An aspartate on a helix of the target, a DUF3846 domain-containing protein from Frankiaceae, gave this site its character: the starting nanobody surrounded it with hydrogen bonds from CDR2. Nearby lay a hydrophobic patch of leucines and a tryptophan, with an arginine at its edge.

Here is the target: MLVPADPLLPVRPVDHDETSLRAAQALVGGPIEPIGLTRPAATLYVNQNGKPDGLPRNGRATLLTWVHVQQLRGQDVIVGDAYLAGPERRGLDTDTPAALLAVLTGTAVQVQTRSRRRRRWMTLPSTVGMVYDEPFDAYATALLALDDQDILDVRVIPTGQT

And here is the starting binder: QVQLQESGGGLVQAGGSLRLSCAASEHISSDFPMGWFRQAPGKEREFVAAISAFGSATYYADSVKGRFTISRDNAKRTQYLQMSSLKPEDTAVYYCAASEDFFSITRADRYDYWGQGTQVTVSS

Structure prediction before any mutation:
Amino acid sequence: MLVPADPLLPVRPVDHDETSLRAAQALVGGPIEPIGLTRPAATLYVNQNGKPDGLPRNGRATLLTWVHVQQLRGQDVIVGDAYLAGPERRGLDTDTPAALLAVLTGTAVQVQTRSRRRRRWMTLPSTVGMVYDEPFDAYATALLALDDQDILDVRVIPTGQT
Amino acid sequence: QVQLQESGGGLVQAGGSLRLSCAASEHISSDFPMGWFRQAPGKEREFVAAISAFGSATYYADSVKGRFTISRDNAKRTQYLQMSSLKPEDTAVYYCAASEDFFSITRADRYDYWGQGTQVTVSS
Repeated sequence: MLVPADPLLPVRPVDHDETSLRAAQALVGGPIEPIGLTRPAATLYVNQNGKPDGLPRNGRATLLTWVHVQQLRGQDVIVGDAYLAGPERRGLDTDTPAALLAVLTGTAVQVQTRSRRRRRWMTLPSTVGMVYDEPFDAYATALLALDDQDILDVRVIPTGQT
Repeated sequence: QVQLQESGGGLVQAGGSLRLSCAASEHISSDFPMGWFRQAPGKEREFVAAISAFGSATYYADSVKGRFTISRDNAKRTQYLQMSSLKPEDTAVYYCAASEDFFSITRADRYDYWGQGTQVTVSS
């Protein structure tokens, strides 16, 4: 999945038949740096030199990173075009996980939270009845929920899943 | 350098309508969350409305719910505040704002960019 820095360009699938370093470098426009995402396990490849080279902010890649990587939340932003794939195996990229594809290519998603007081995932109360046509708006809403000190974690899933 | 520019303010009678616009310069990413705040004389700036980066989530102060509608057109780098059923207590300077931060979009201290404001005056 290519995640362009330009928010007017769609997130789109890319050909997965090629796993070469050169293909990944071509997609991000330079040397790659992997970022390991969780829930599900995935890899976001970014340009290693993006900040020194002054590449533009990538809001969608930043949202993905901040929701899926707790230790990076609110820290550094992602710049430049990003390439989303599955978890690395023996230094090679793999296909984007189906669960993550369903969220990023689906027409409707929901925001869920898990609190210190409850171990179950629950729909964020302030979003009940909302339908997110743009999954990255749901990611932004999920991050806002973390202002509540009782919230341990957040996720974005397709509407109707539990 | 002006990065956000409000327009559409003016004088209107109670019960009337106005549409405010906020144009963003190219230096402000079209995926920044945006909002409106207002400040009446002698009062602190208060939250009015906010819209998510892609427009699918909107937030309103209780005092304006059902009367105001926020929207955006990212290709034009513009957000809008449609105000209807205006009341004299809506009289204020209205400020457009944009945030690089995805957190706490209802809080003024979370917004990085501000317009110069447009006056809205609602007469009885």

Every structure and binding outcome I describe was computed, not measured. Numbering runs sequentially along each chain, without an antibody scheme. Each mutant was made from the best binder so far, which I'll call the parent sequence.

## Mutant 1: P33V

We begin in CDR1 with P33V, at a proline that had no steady hold on the target. This binder was predicted to underperform the parent sequence, and it could not be placed reliably. Proline may have helped shape the loop in this sequence, but the contacts offered no explanation.

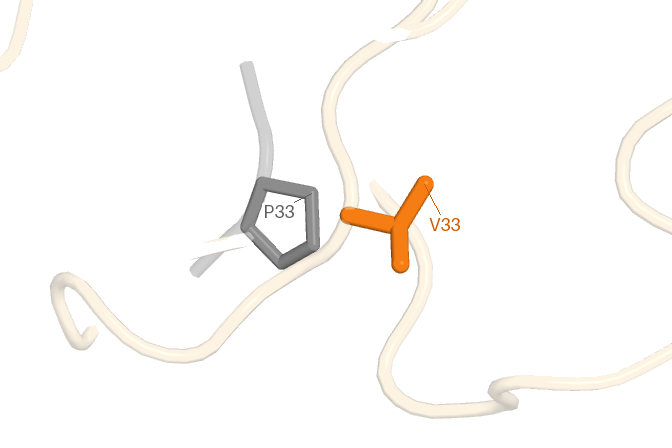
P33V, with the old side chain gray and the new one orange; target residues, blue in these close-ups, were too distant to draw here. Each close-up shows one of several predicted models, with close polar atoms joined by dashes; the text counts only contacts that most of the models share.

## Mutant 2: S52L/S104G

S52L/S104G replaced serines that hydrogen-bonded to the target's Asp137 and Asp147, respectively. With both installed, the binder came out about equivalent in prediction, so the parent sequence stayed. Leu52 lay against target Ala140 and Leu144, while Gly104 bonded to Asp147 through its backbone. New hydrophobic contact may have offset the lost bond to Asp137.

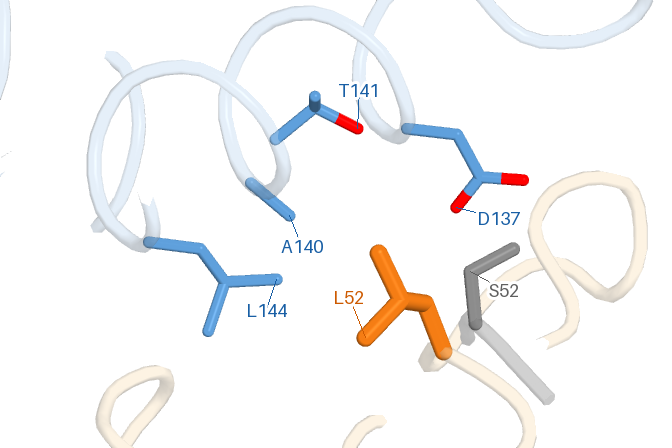
S52L beside target Asp137, Ala140, Thr141 and Leu144.

## Mutant 3: F54S

F54S removed a CDR2 ring that rested against target Pro7, Arg60, Glu134, Phe136 and Asp137. This variant was predicted to engage the target far less strongly than the parent sequence did. No dependable binding arrangement emerged. A small, polar serine probably could not cover the surface that phenylalanine had buried.

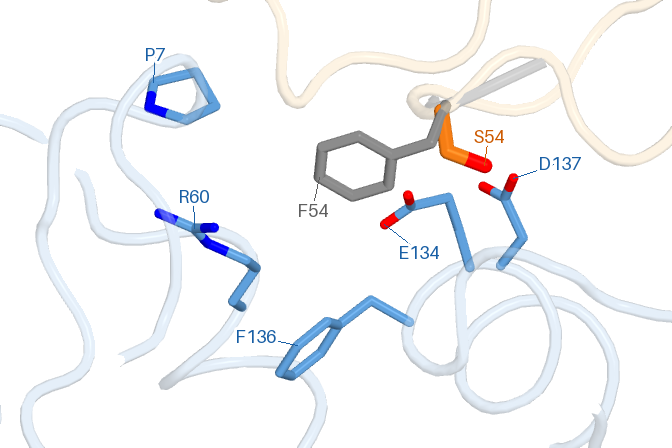
F54S laid onto the earlier pose, with target Pro7, Arg60, Glu134, Phe136 and Asp137.

## Mutant 4: S30A/M34T

Next came S30A/M34T in CDR1, where Ser30 grazed target Pro7 and Leu8 and Met34 made no lasting contact. After these swaps, the binder was expected to bind tighter, and it became the parent sequence. Binder Ala30 and Asn74 settled against target Leu8, and binder Phe54 reached target Leu63, although a hydrogen bond to target Thr141 disappeared. The loops may have seated better, but neither swap can take the credit alone.

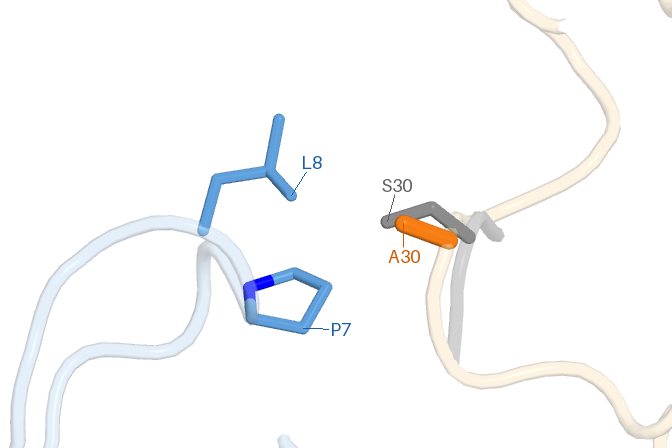
S30A beside target Pro7 and Leu8.

## Mutant 5: E100G/S104G

E100G/S104G put glycines into CDR3. The backbone of Glu100 had bonded to target Arg57, while Ser104 by now had no regular partner. The binder with this pair was predicted to outbind the parent sequence, and both swaps were kept.

The binder shifted, with Gly104 making a backbone hydrogen bond to target Asp147 and Gly100 skimming target Arg57, Trp66 and Val77. Binder His27 reached target Pro7, while binder Asp31 lost its salt bridge to Arg57. Glycine's backbone freedom perhaps allowed a better overall fit.

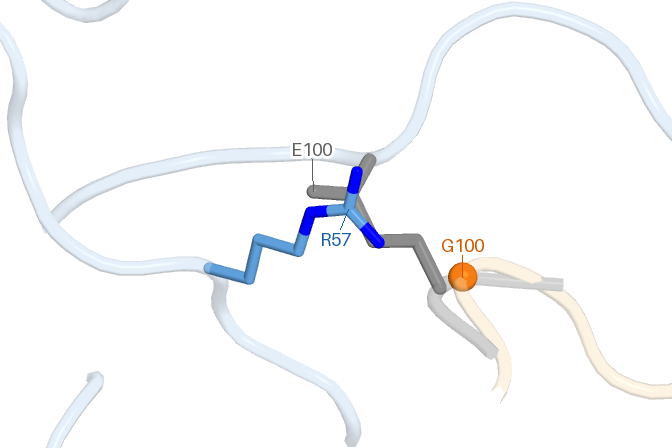
E100G near target Arg57, with the old binder laid onto the new pose.

## Mutant 6: Y113L

Y113L changed a CDR3 tyrosine that leaned on target Arg57. With leucine installed, modelled binding was roughly equivalent, and the swap was not kept. Leu113 had no consistent contact with the target, suggesting that the tyrosine's contact had contributed little.

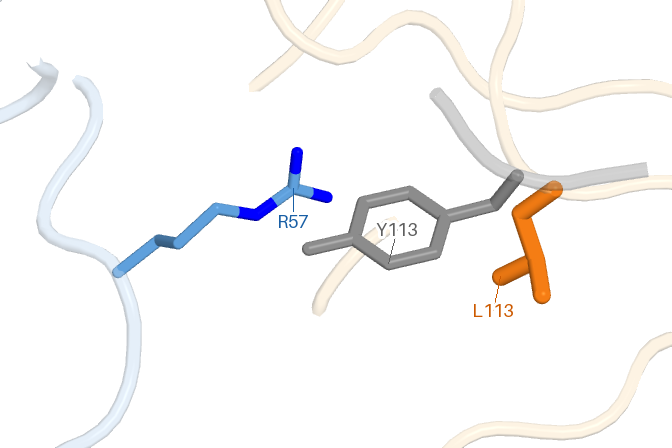
Y113L beside target Arg57.

## Mutant 7: P33V/S99N

In P33V/S99N, the CDR1 proline still had no stable target contact, and Ser99 in CDR3 only brushed target Arg57. This variant was computed to engage the target more strongly than the parent sequence did, and took its place.

The binder moved again, restoring the salt bridge from its Asp31 to Arg57 and giving up CDR1 contacts with target Pro7. Val33 just reached target Leu144, and Asn99 found no steady partner, so the benefit was probably indirect. Remember that P33V alone had fared worse: either Asn99 or the swaps adopted in between could have made the difference.

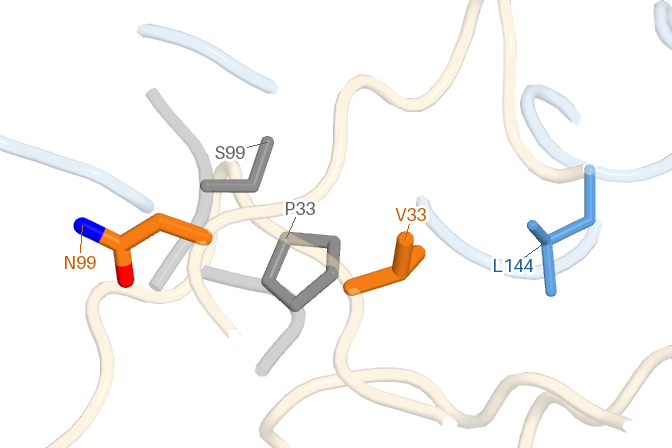
P33V/S99N with target Leu144.

## Mutant 8: S52H/F102W

S52H/F102W enlarged side chains in CDR2 and CDR3. Ser52 had hydrogen-bonded to target Asp137, and Phe102 had nestled among target Leu63, Ala140, Leu143 and Leu144. After these swaps, the binder was expected to bind far more loosely, and its position became uncertain. Either ring might have crowded the interface, though size alone seems an incomplete explanation at position 52, where leucine had been tolerated.

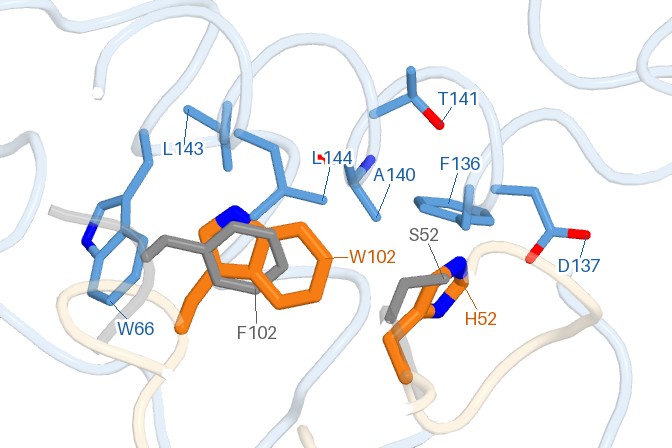
S52H/F102W with target Trp66, Asp137, Ala140, Leu143 and Leu144.

## Mutant 9: F54L

F54L brought us back to the CDR2 phenylalanine, now touching target Arg60, Glu134, Phe136 and Asp137. The binder with leucine was predicted to outbind the parent sequence, and was carried forward. Leu54 let go of Arg60 but held the others, while binder Asp31 and Ala57 gained contacts with target Leu63 and Leu144, respectively. Unlike serine, leucine preserved hydrophobic bulk, and it may have let the loop settle closer than the ring had.

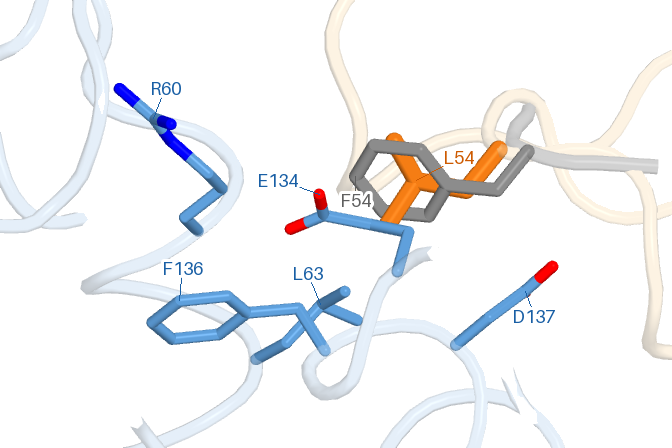
F54L among target Arg60, Leu63, Glu134, Phe136 and Asp137.

## Mutant 10: G55P/F103L

Now consider G55P/F103L. In CDR2, Gly55 had made a backbone hydrogen bond to target Asp137, and in CDR3, Phe103 had lain against target Trp66, Arg73, Gly74 and Leu143. With both swaps installed, the binder was predicted to be far inferior, with no convincing placement. Proline lacks a backbone amide hydrogen to donate, and leucine lacks a flat aromatic face, so either could have been responsible.

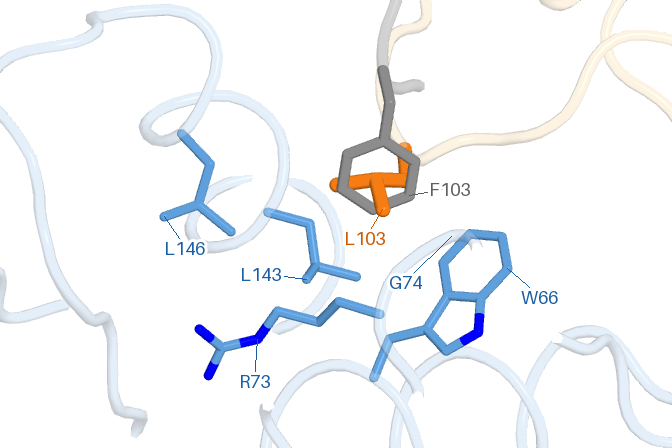
F103L with target Trp66, Arg73, Gly74, Leu143 and Leu146.

## Mutant 11: F103I

F103I changed only that ring, the one against target Trp66, Arg73, Gly74 and Leu143. In prediction, this variant engaged the target less strongly than the parent sequence did. Ile103 made no sustained contact, and binder Phe102 also lost Trp66. Hydrophobicity alone was apparently insufficient without phenylalanine's shape and reach.

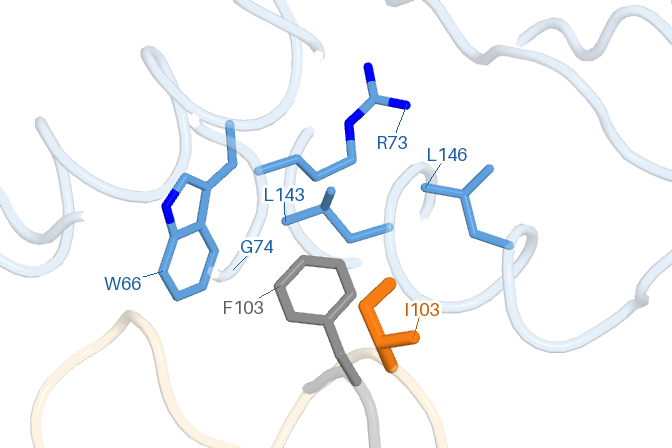
F103I with target Trp66, Arg73, Gly74, Leu143 and Leu146.

## Mutant 12: F32Y/L54F

F32Y/L54F added a hydroxyl to the CDR1 ring beside target Arg57 and replaced the leucine touching target Glu134, Phe136 and Asp137. Afterward, the binder was expected to bind more loosely. Tyr32 gained a hydrogen bond to Arg57 and Phe54 recovered target Arg60, but binder Ala57 lost target Leu144. That fitted a preference for leucine at position 54, although Tyr32 may have contributed.

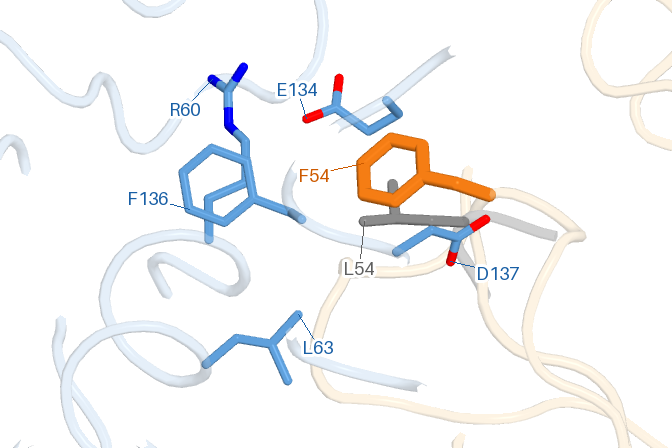
L54F among target Arg60, Leu63, Glu134, Phe136 and Asp137.

## Mutant 13: F102T/F103H

F102T/F103H exchanged the neighboring CDR3 rings, which shared target Trp66 and Leu143 and covered the surrounding patch. This binder was predicted to underperform the parent sequence by a wide margin, and no trustworthy complex emerged. More polar side chains presumably suited that greasy surface poorly, though their separate effects remained unknown.

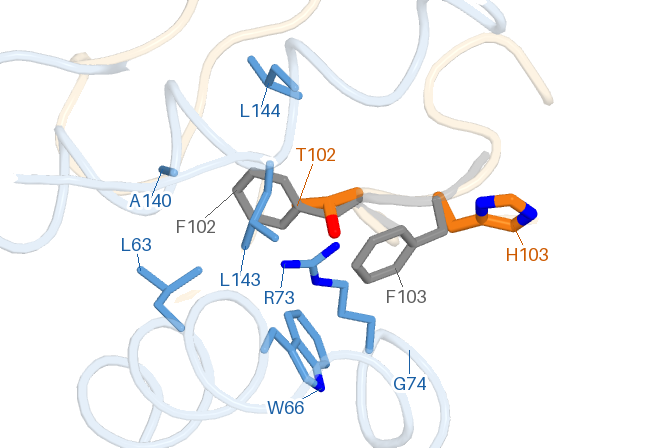
F102T/F103H laid onto the earlier pose, with target residues including Leu63, Trp66, Leu143 and Leu144.

## Mutant 14: A57F/F103W

A57F/F103W altered a CDR2 alanine tucked against target Ala140, Thr141 and Leu144, along with the ring spanning target Trp66, Arg73, Gly74 and Leu143. With these installed, computed binding was far inferior. Of those partners, Phe57 retained only Leu144, and Trp103 only Trp66 and Leu143. Binder Tyr59 also lost its hydrogen bond to target Asp147. Extra bulk at either position may have prevented a close fit.

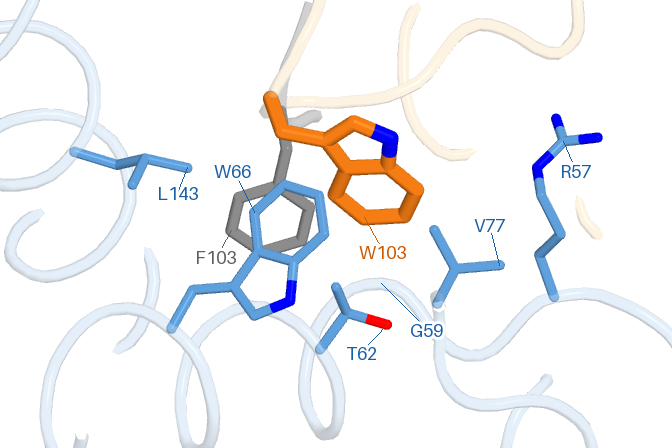
F103W with target residues including Trp66, Val77 and Leu143, the old binder laid onto the new pose.

## Mutant 15: A57K

A57K changed just the alanine facing target Ala140, Thr141 and Leu144. This variant was predicted to engage the target far less strongly than the parent sequence did. Lys57 kept only Leu144, and the binder's Phe102 and Ile105 lost target Trp66 and Leu144, respectively. Together with the phenylalanine result, this suggested little room against that helix, though lysine's charge could also have mattered.

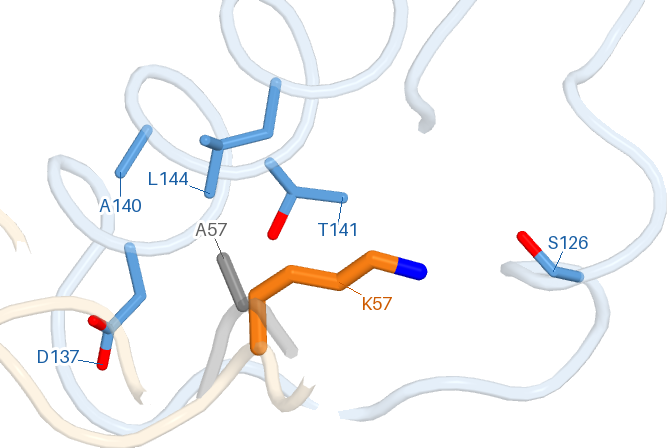
A57K with target Ser126, Asp137, Ala140, Thr141 and Leu144.

## What the predictions favored

The best design was mutant 9, carrying S30A/P33V/M34T/F54L/S99N/E100G/S104G. It was predicted to bind far better than the starting nanobody, with a confidently modelled interface.

Here is its sequence: QVQLQESGGGLVQAGGSLRLSCAASEHISADFVTGWFRQAPGKEREFVAAISALGSATYYADSVKGRFTISRDNAKRTQYLQMSSLKPEDTAVYYCAANGDFFGITRADRYDYWGQGTQVTVSS

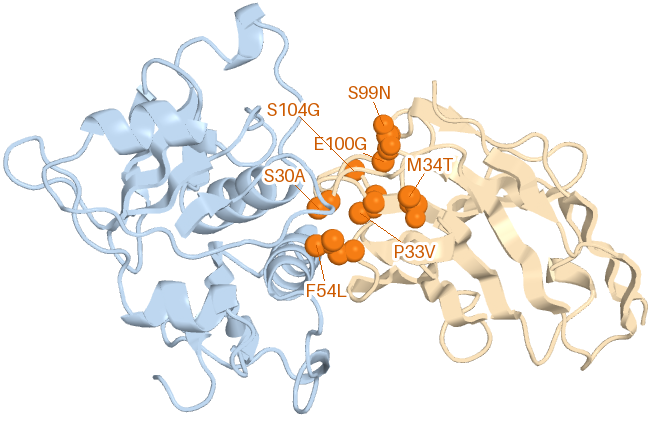
The final complex, with the target pale blue, the binder pale orange and side chains that differ from the start as orange spheres.

So what did this target want? The predictions favored phenylalanines at binder positions 102 and 103, covering the patch around target Trp66 and Leu143. In CDR2, they favored a medium-sized hydrophobic leucine at 54 and a small alanine at 57, with Ser52, Gly55 and Ser56 hydrogen-bonding to target Asp137. Binder Asp31 paired with target Arg57, and binder Tyr59 with target Asp147. Glycines at 100 and 104 were favored together, and the other retained swaps outside CDR2 likewise earned their places only in pairs.

The predictions argued against serine at binder position 54, long or bulky side chains at 57, and isoleucine at 103. Proline at 55, histidine at 52 and the other replacements of Phe102 or Phe103 also looked risky, though each was tried only alongside another swap.